User: Here are a target, a DUF1508 domain-containing protein, and an antibody Fv design. How does the design sit on it?

Target: MSVVLTIKESRHGLWRICSGPDVLFDRLRFAHAIRLGRGLAREEHDSSGAAARVEMICNDFSIPLVQYAETPRPRVAVAS

Starting design: VH: QVQLQESGPGLVKPSETLSLTCTVSGFSQGNPFWHWVRQAPGKGLEWLGVIGQNYYESYNTPFTSRLTISVDTSKNQFSLKLSSVTAADTAVYYCARLGPINGHHWGQGTLVTVSS VL: EIVLTQSPDFQSVTPKEKVTITCRASQSAGRALHWYQQKPDQSPKLLIKHRNTLLSGIPSRFSGSGSGTDFTLTINSLEAEDAATYYCQQGVDDFGTFGQGTKLEIK

Modelled complex:
């Protein structure tokens, strides 16, 4: 129940946003990719309370851009 | 359950501004990415634009000079204003929440006719 | 700007046949391509996201494939209720644009 978005250069000067194996957006300008990725993570966190973060991938290492911790929520009993 | 409902005048005169409001219900807090899409009679879907958090907004290129999307989170509403309309702007207008990670929700659509 | 071109624009089909609809992007869309169904007088309905992920509640006769510039929606055994217009949508440049649509009618 967590969302991890990765922002990675896919072509010279163009960037993509992925969620795991899914490419959500591609061929974005850098600043646009950052704004959109941060917005997506915030929306997921605000709407579900789930942990969410954005990482930028540079060559073989990642740079954390934003992180939202999971919002504590009362547990709802699950029917057995 | 998220529900979206378009409202506004069904008839607009040429050269005037088309103005629509989408009311969102069943949605908790937050400011999701809110979209407008239209469909001229007998034609395909045409994405108009989106507004979201963090200064994010994007408009389809043909509309960048005429289209404004705004949001009022206190009322759970977002709006479309399309200026200088012509008969070519006659269409069914849909508001939508088109989340690439979660949830796809469409309004029922509202026909707007541009005529003298 | 990415332009999506669907083929065919229109197809008259017989129930139980296999139907293939294609979508070609003017530039690579990677896997950021989605398929919608729209029946007359209804709002569009998402069928498949990210080229091949079937949404909950969508019949298994629908499938998607492809990547890059060429994508395919397949209906393996057409049902009468599948008569509709189908659109591809790309997410490469933000939330993206739609293809021009493919209308399927039952013979």
């Amino acid at each position: 129940m967590s969302v991890v978005l990765t922002i990675k250069e896919s072509r010279h000067g163009l960037w993509r946003i992925c969620s795991g194996p899914d490419v959500l957006f591609d061929r974005l300008r850098f600043a646009h990719a950052i704004r959109l990725g941060r917005g997506l993570a915030r929306e997921e966190h605000d709407s579900s309370g789930a942990a969410a973060r954005v990482e930028m991938i540079c060559n073989d290492f990642s740079i954390p851009l934003v992180q939202y911790a999971e919002t504590p929520r009362p547990r709802v009993a699950v029917a057995s | 359950q998220v529900q979206l409902q378009e409202s506004g005048p069904g008839l607009v005169k040429p050269s005037e501004t088309l103005s629509l409001t989408c009311t969102v219900s069943g949605f908790s807090q937050g400011n999701p990415f809110w979209h407008w899409v239209r469909q001229a009679p007998g034609k395909g879907l045409e994405w108009l634009g989106v507004i979201g958090q963090n200064y994010y907004e994007s408009y389809n290129t043909p509309f960048t000079s005429r289209l404004t999307i705004s949001v009022d989170t206190s009322k759970n509403q977002f709006s479309l204003k399309l200026s200088s309309v012509t008969a070519a702007d006659t269409a069914v207008y849909y508001c939508a929440r088109l989340g690439p990670i979660n949830g796809h929700h469409w309004g029922q659509g509202t026909l707007v006719t541009v005529s003298s | 700007e990415i332009v999506l071109t669907q083929s065919p624009d229109f197809q008259s089909v017989t129930p139980k046949e296999k139907v293939t609809i294609t979508c070609r992007a003017s530039q690579s869309a990677g896997r950021a391509l989605h398929w919608y169904q729209q029946k007359p007088d209804q709002s569009p309905k998402l069928l498949i996201k990210h080229r091949n992920t079937l949404l909950s509640g969508i019949p298994s006769r629908f499938s998607g494939s492809g990547s890059g510039t060429d994508f395919t929606l397949t209906i393996n055994s057409l049902e009468a209720e599948d008569a509709a217009t189908y659109y591809c949508q790309q997410g490469v440049d933000d939330f993206g644009t739609f293809g021009q649509g493919t209308k399927l009618e039952i013979k």

Advisor: The heavy chain lies along a target helix, with heavy F33 against target L36, G39 and L40, heavy Y56 hydrogen-bonded to target H32, and heavy R97 salt-bridged to target E43. The light chain mainly covers the target's strand and loops from P21 to R27.

All structures and outcomes here are computational estimates, and none has been measured. Numbering is sequential along each chain, and residues not marked heavy or light belong to the target.

User: In the first trial, does heavy G99->R bind better or worse than the start?

Advisor: Better; predicted binding improves. This CDR-H3 glycine has no stable contact, while arginine reaches E44 to form a salt bridge, which likely explains the gain. Heavy R97 also adds a hydrogen bond to S47, and heavy I101 settles against E44. This becomes the best design so far.

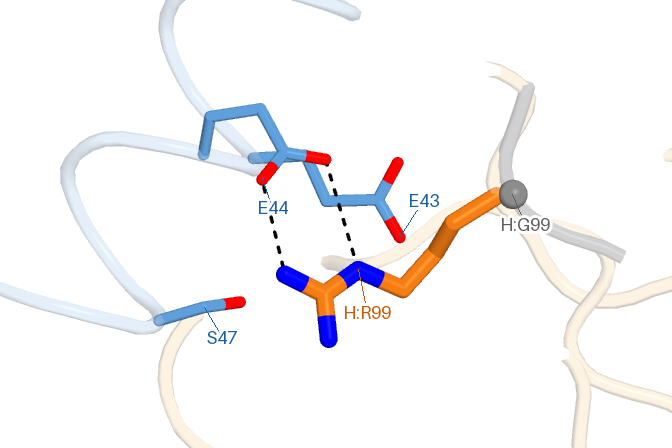
Heavy G99->R near target E43, E44 and S47, with the old residue gray, the new orange and target residues blue. Only one of the repeated predictions is pictured each time, with dashes for its possible hydrogen bonds; the discussion ignores those that don't recur across predictions.

User: Does adding heavy Q53->P + heavy N54->D + light D93->E raise, lower or preserve binding?

Advisor: It raises predicted binding greatly. In CDR-H2, proline keeps the glutamine's contact with R42 and adds G39, where the missing side chain leaves room on the helix. Heavy D54 turns an idle position into a salt bridge with R42. Light E93 trades a salt bridge with R27 for simple contact, while the light S28 backbone gains a hydrogen bond there. The credit can't be divided, and all three mutations carry forward.

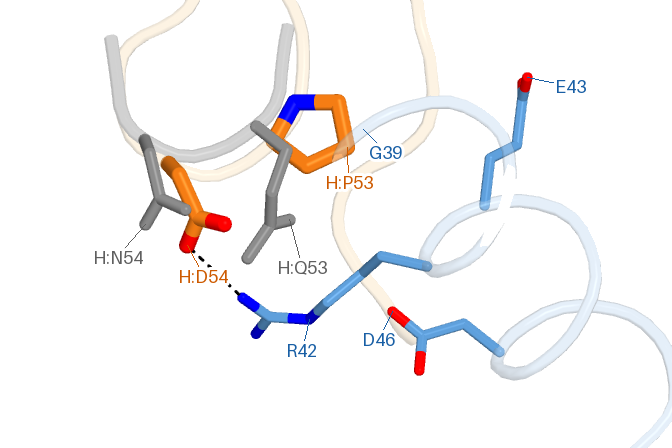
Heavy Q53->P + heavy N54->D beside target G39, R42, E43 and D46.

User: Does heavy E57->N + light D94->L hurt binding?

Advisor: Yes, predicted binding suffers badly. Heavy E57 only grazes R35, and asparagine loses even that. Light D94 rests on H32, whereas leucine turns to F25. Removing two negative charges near a basic part of the target may be the cost. Neither is kept.

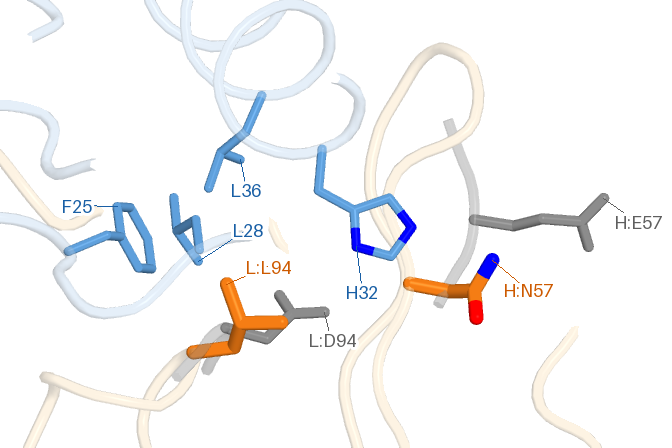
Light D94->L + heavy E57->N with target F25, L28, H32 and L36.

User: How does light E93->S + light D94->Y + light F95->P alter recognition?

Advisor: Predicted recognition worsens, so these are dropped. In CDR-L3, proline gives up the phenylalanine's hydrophobic contact with F25 and L36, although the new tyrosine reaches both. Serine leaves R27, and the salt bridge from heavy D54 to R42 disappears.

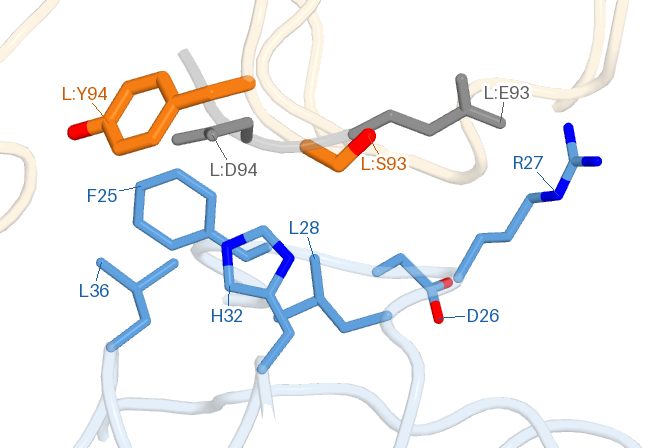
Light D94->Y + light E93->S with target F25 to L28, H32 and L36.

User: Is just light E93->S + light F95->P better or worse than the best design so far?

Advisor: Far worse; predicted binding drops and the pair is discarded. Serine merely brushes D26, and proline again loses F25 and L36. The previous trial differs only by light Y94 and falls less, suggesting that its ring partly replaces the missing phenylalanine.

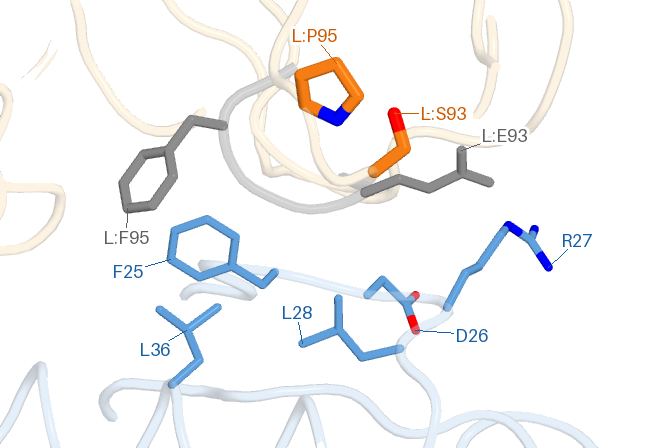
Light E93->S + light F95->P with target F25 to L28 and L36.

User: Does heavy G52->F + light E93->S raise, lower or preserve binding?

Advisor: It lowers predicted binding. Unlike glycine, the new ring touches L36, G39, L40 and E43, and serine swaps R27 for a hydrogen bond to the D26 backbone. But the pose shifts, and heavy F33 loses L36, G39 and its backbone hydrogen bond to E43. The two phenylalanines seem to compete for one surface. Neither mutation stays.

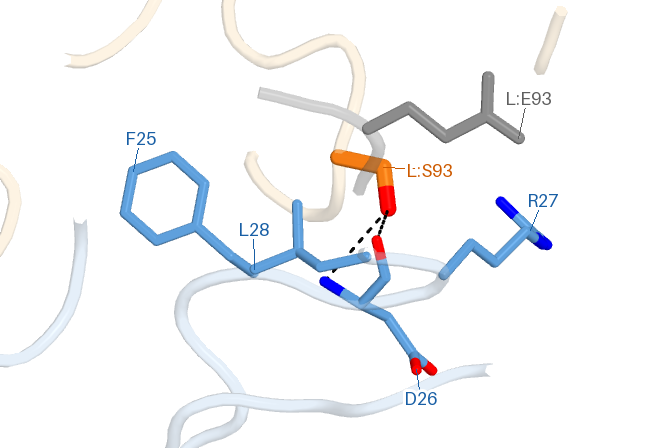
Light E93->S beside target F25, D26, R27 and L28.

User: Before I order heavy Y56->Q + light A32->I, does it hurt?

Advisor: Yes, predicted binding suffers severely, so it is set aside. Tyrosine hydrogen-bonds to H32 and lies across H32, R35 and L36, while glutamine retains only R35. Isoleucine builds alanine's faint contact into packing against V23, L24 and F25, apparently too little to offset the lost ring and lost polar bonds elsewhere.

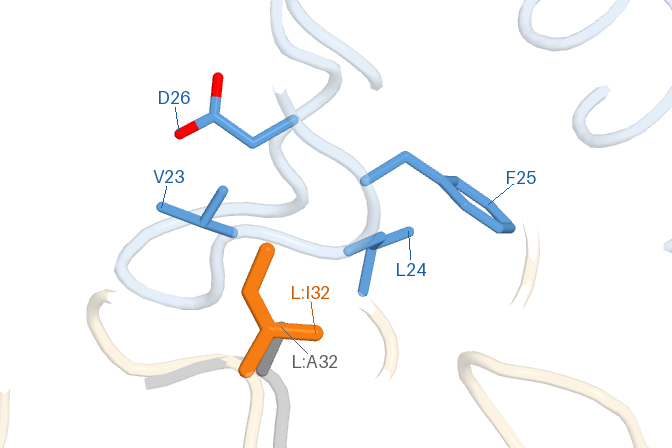
Light A32->I beside target V23, L24, F25 and D26.

User: What does heavy Y56->H + heavy R97->K + light H50->F do to recognition?

Advisor: Predicted recognition worsens sharply, and none is kept. The mutations alter heavy Y56's contact with the helix, heavy R97's bonds to E43 and S47, and light H50's fit against D22 and L24. The variant can't be placed reliably, so contacts can't identify the cause.

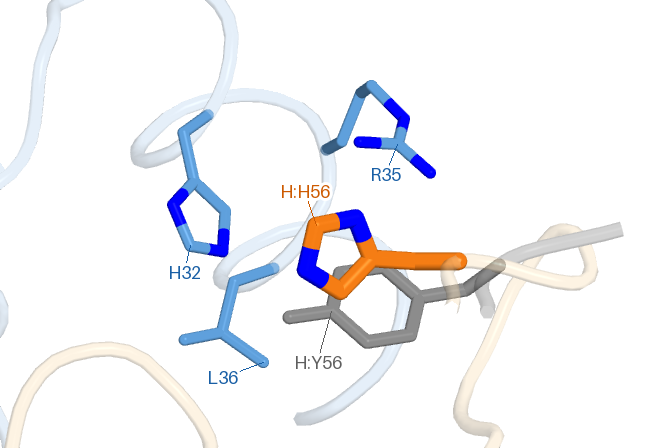
Heavy Y56->H, laid onto the earlier design's pose, with target H32, R35 and L36.

User: Would heavy G30->T + heavy R99->G + light F95->R bind better or worse?

Advisor: Much worse in the prediction, with no trustworthy pose, so the design stays unchanged. Heavy G30 only skims D46, but reverting heavy R99 removes the salt bridge to E44, and replacing light F95 puts a charge where a ring meets F25 and L36. Both are plausible costs.

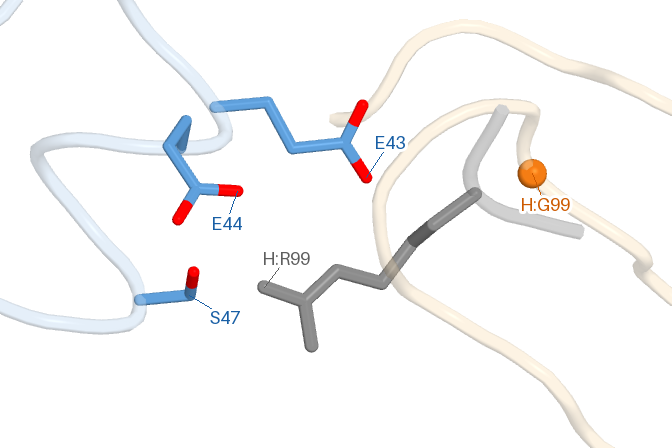
Heavy R99->G near target E43, E44 and S47.

User: Does heavy P32->R + heavy I101->L raise, lower or preserve binding?

Advisor: It raises predicted binding. In CDR-H1, arginine keeps proline's contact with E43 and, being a long hydrogen-bond donor, also bonds to S47 and the D46 backbone. Neighbouring heavy N31 now engages R42 and D46. Leucine keeps L24 and E44 and adds hydrophobic L5. Together these apparently outweigh losing heavy D54's salt bridge and heavy N102's hydrogen bond to E44. Both mutations join the best design so far.

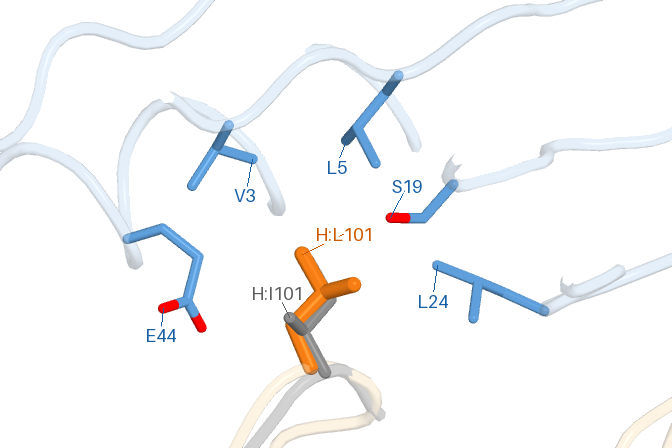
Heavy I101->L among target V3, L5, S19, L24 and E44.

User: Does heavy N31->G + heavy R32->Q + light F95->P hurt that design?

Advisor: Yes, predicted binding suffers, so these are left out. Glycine bonds to D46 through its backbone but loses asparagine's packing. Glutamine keeps E43 and S47 without the bond to D46. Proline again abandons F25 and L36, and heavy R97 loses its salt bridge, though heavy D54 regains its own.

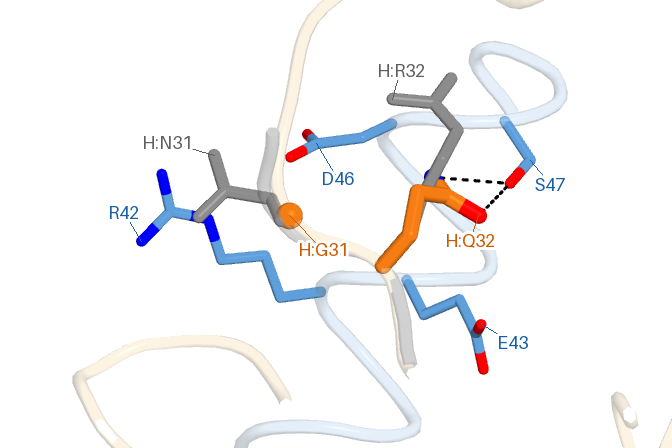
Heavy R32->Q + heavy N31->G with target R42, E43, D46 and S47.

User: How does heavy R99->E + light H50->K change recognition?

Advisor: Modelled recognition worsens greatly. Glutamate replaces the salt bridge to E44 with a negative charge near E43, where repulsion is likely. Lysine hardly reaches D22 and loses histidine's contact with L24. Neither carries forward.

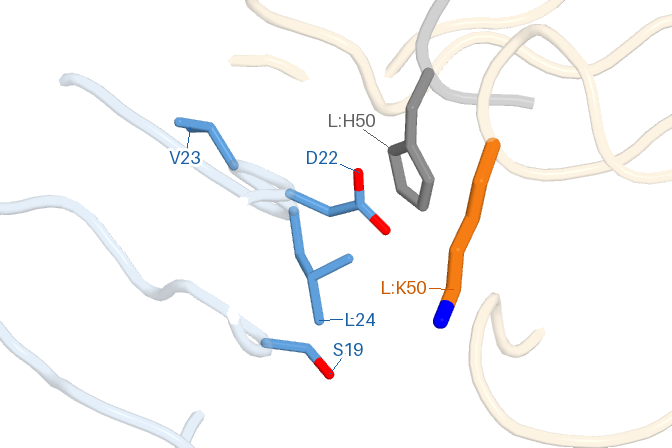
Light H50->K near target S19, D22, V23 and L24.

User: Is heavy S58->Y + light G30->L better or worse?

Advisor: Neither; predicted binding is about the same, so the pair isn't adopted. Both original residues lack stable contacts. Tyrosine now meets H32, and leucine brushes R16, V23 and D26. Losses elsewhere, including heavy R32's bond to S47, may cancel those gains.

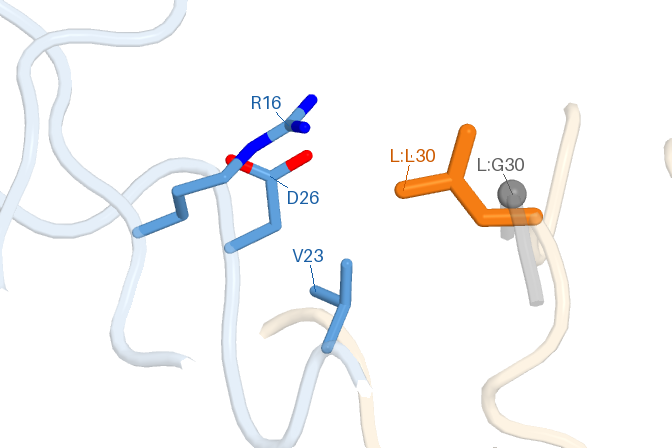
Light G30->L near target R16, V23 and D26.

User: Does heavy P53->Q + heavy Y56->W + light V92->L raise, lower or preserve binding?

Advisor: It lowers predicted binding steeply and is discarded. Heavy P53 and heavy Y56 fit against the helix, while light V92 pairs backbone to backbone with D26 and touches R27. Larger side chains might crowd these sites, but without a dependable pose that is a guess.

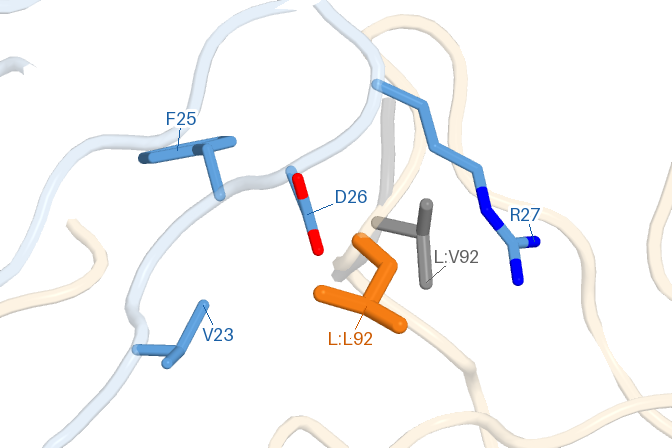
Light V92->L with target V23, F25, D26 and R27.

User: Would heavy N102->R + light T53->R hurt binding?

Advisor: No, it is predicted to be essentially neutral, and isn't retained. Heavy R102 turns a marginal contact with E44 into a salt bridge, and light R53 forms one with D22 where threonine makes no contact. The contacts don't explain why this brings no gain.

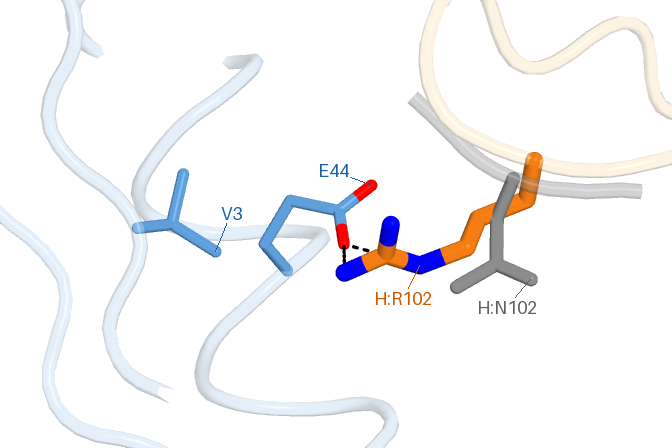
Heavy N102->R near target V3 and E44.

User: How does light A32->F + light E93->K affect recognition?

Advisor: Predicted recognition worsens greatly, so both are dropped. Phenylalanine spreads over V23 to D26, where alanine only grazes the strand. Lysine lies against R27, which glutamate just brushes, bringing like charges together. Heavy P100 loses L24 and light D94 loses H32, so crowding, repulsion or both may be responsible.

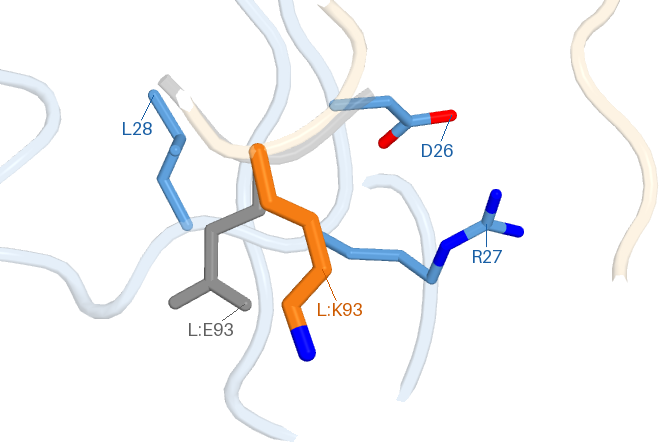
Light E93->K beside target D26, R27 and L28.

User: Does heavy N31->G + heavy L101->Q bind better or worse?

Advisor: Far worse; predicted binding drops even though heavy D54 regains its salt bridge. Glycine loses the hydrogen bond to D46 and most of asparagine's packing. Glutamine keeps L24 but loses L5 and E44, and its polar amide probably suits the target's leucines poorly. Neither is kept.

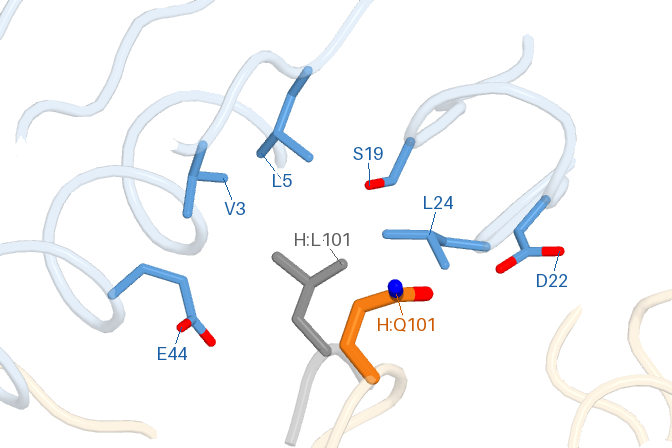
Heavy L101->Q among target V3, L5, S19, D22, L24 and E44.

User: Does heavy N31->G + heavy S58->Y + light D94->Y raise, lower or preserve binding?

Advisor: It roughly preserves predicted binding, so the best design so far stands. Glycine keeps only a backbone bond to D46, heavy Y58 gains H32, and light Y94 extends from H32 to F25 and L36, while heavy R32 loses E43 and D46. Tolerance of glycine here points toward heavy L101->Q as the previous trial's problem, though the tyrosines could be compensating.

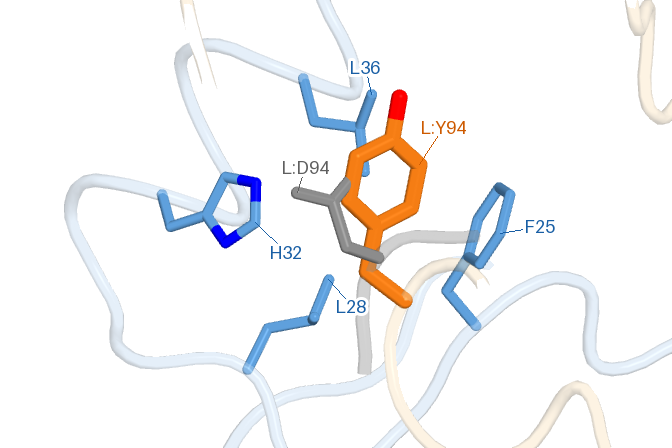
Light D94->Y with target F25, L28, H32 and L36.

User: Which design is best overall?

Advisor: The one carrying heavy P32->R + heavy Q53->P + heavy N54->D + heavy G99->R + heavy I101->L + light D93->E. It is predicted to bind far better than the start, with a confidently modelled interface.

Final design: VH: QVQLQESGPGLVKPSETLSLTCTVSGFSQGNRFWHWVRQAPGKGLEWLGVIGPDYYESYNTPFTSRLTISVDTSKNQFSLKLSSVTAADTAVYYCARLRPLNGHHWGQGTLVTVSS VL: EIVLTQSPDFQSVTPKEKVTITCRASQSAGRALHWYQQKPDQSPKLLIKHRNTLLSGIPSRFSGSGSGTDFTLTINSLEAEDAATYYCQQGVEDFGTFGQGTKLEIK

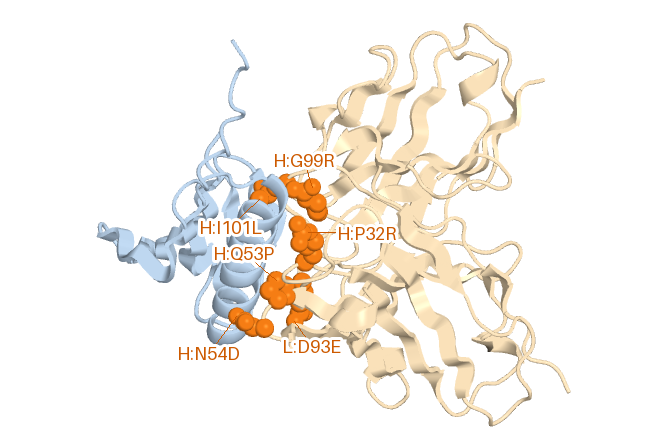
The final complex, with the target pale blue, the binder pale orange and side chains that differ from the start as orange spheres.

User: What does this target want from a binder?

Advisor: The predictions favor arginines at heavy 32, 97 and 99, facing the acidic end of the helix from E43 to S47, though only heavy R99 is tested alone. They favor aromatic rings at heavy 33, heavy 56 and light 95 around L36, compact heavy P53 against G39, and hydrophobic heavy P100 and heavy L101 over L24 and its neighbours. Light H50 rests on the strand, while heavy N31 and the light V92 backbone add hydrogen bonds.

They disfavor variants that remove those rings, add bulk at heavy 52 or light 32, make heavy 101 polar, or bring like charges together at heavy 99 or light 93, although these lessons come from combined mutations. Extra contacts at the rim, even salt bridges, need not improve predicted binding.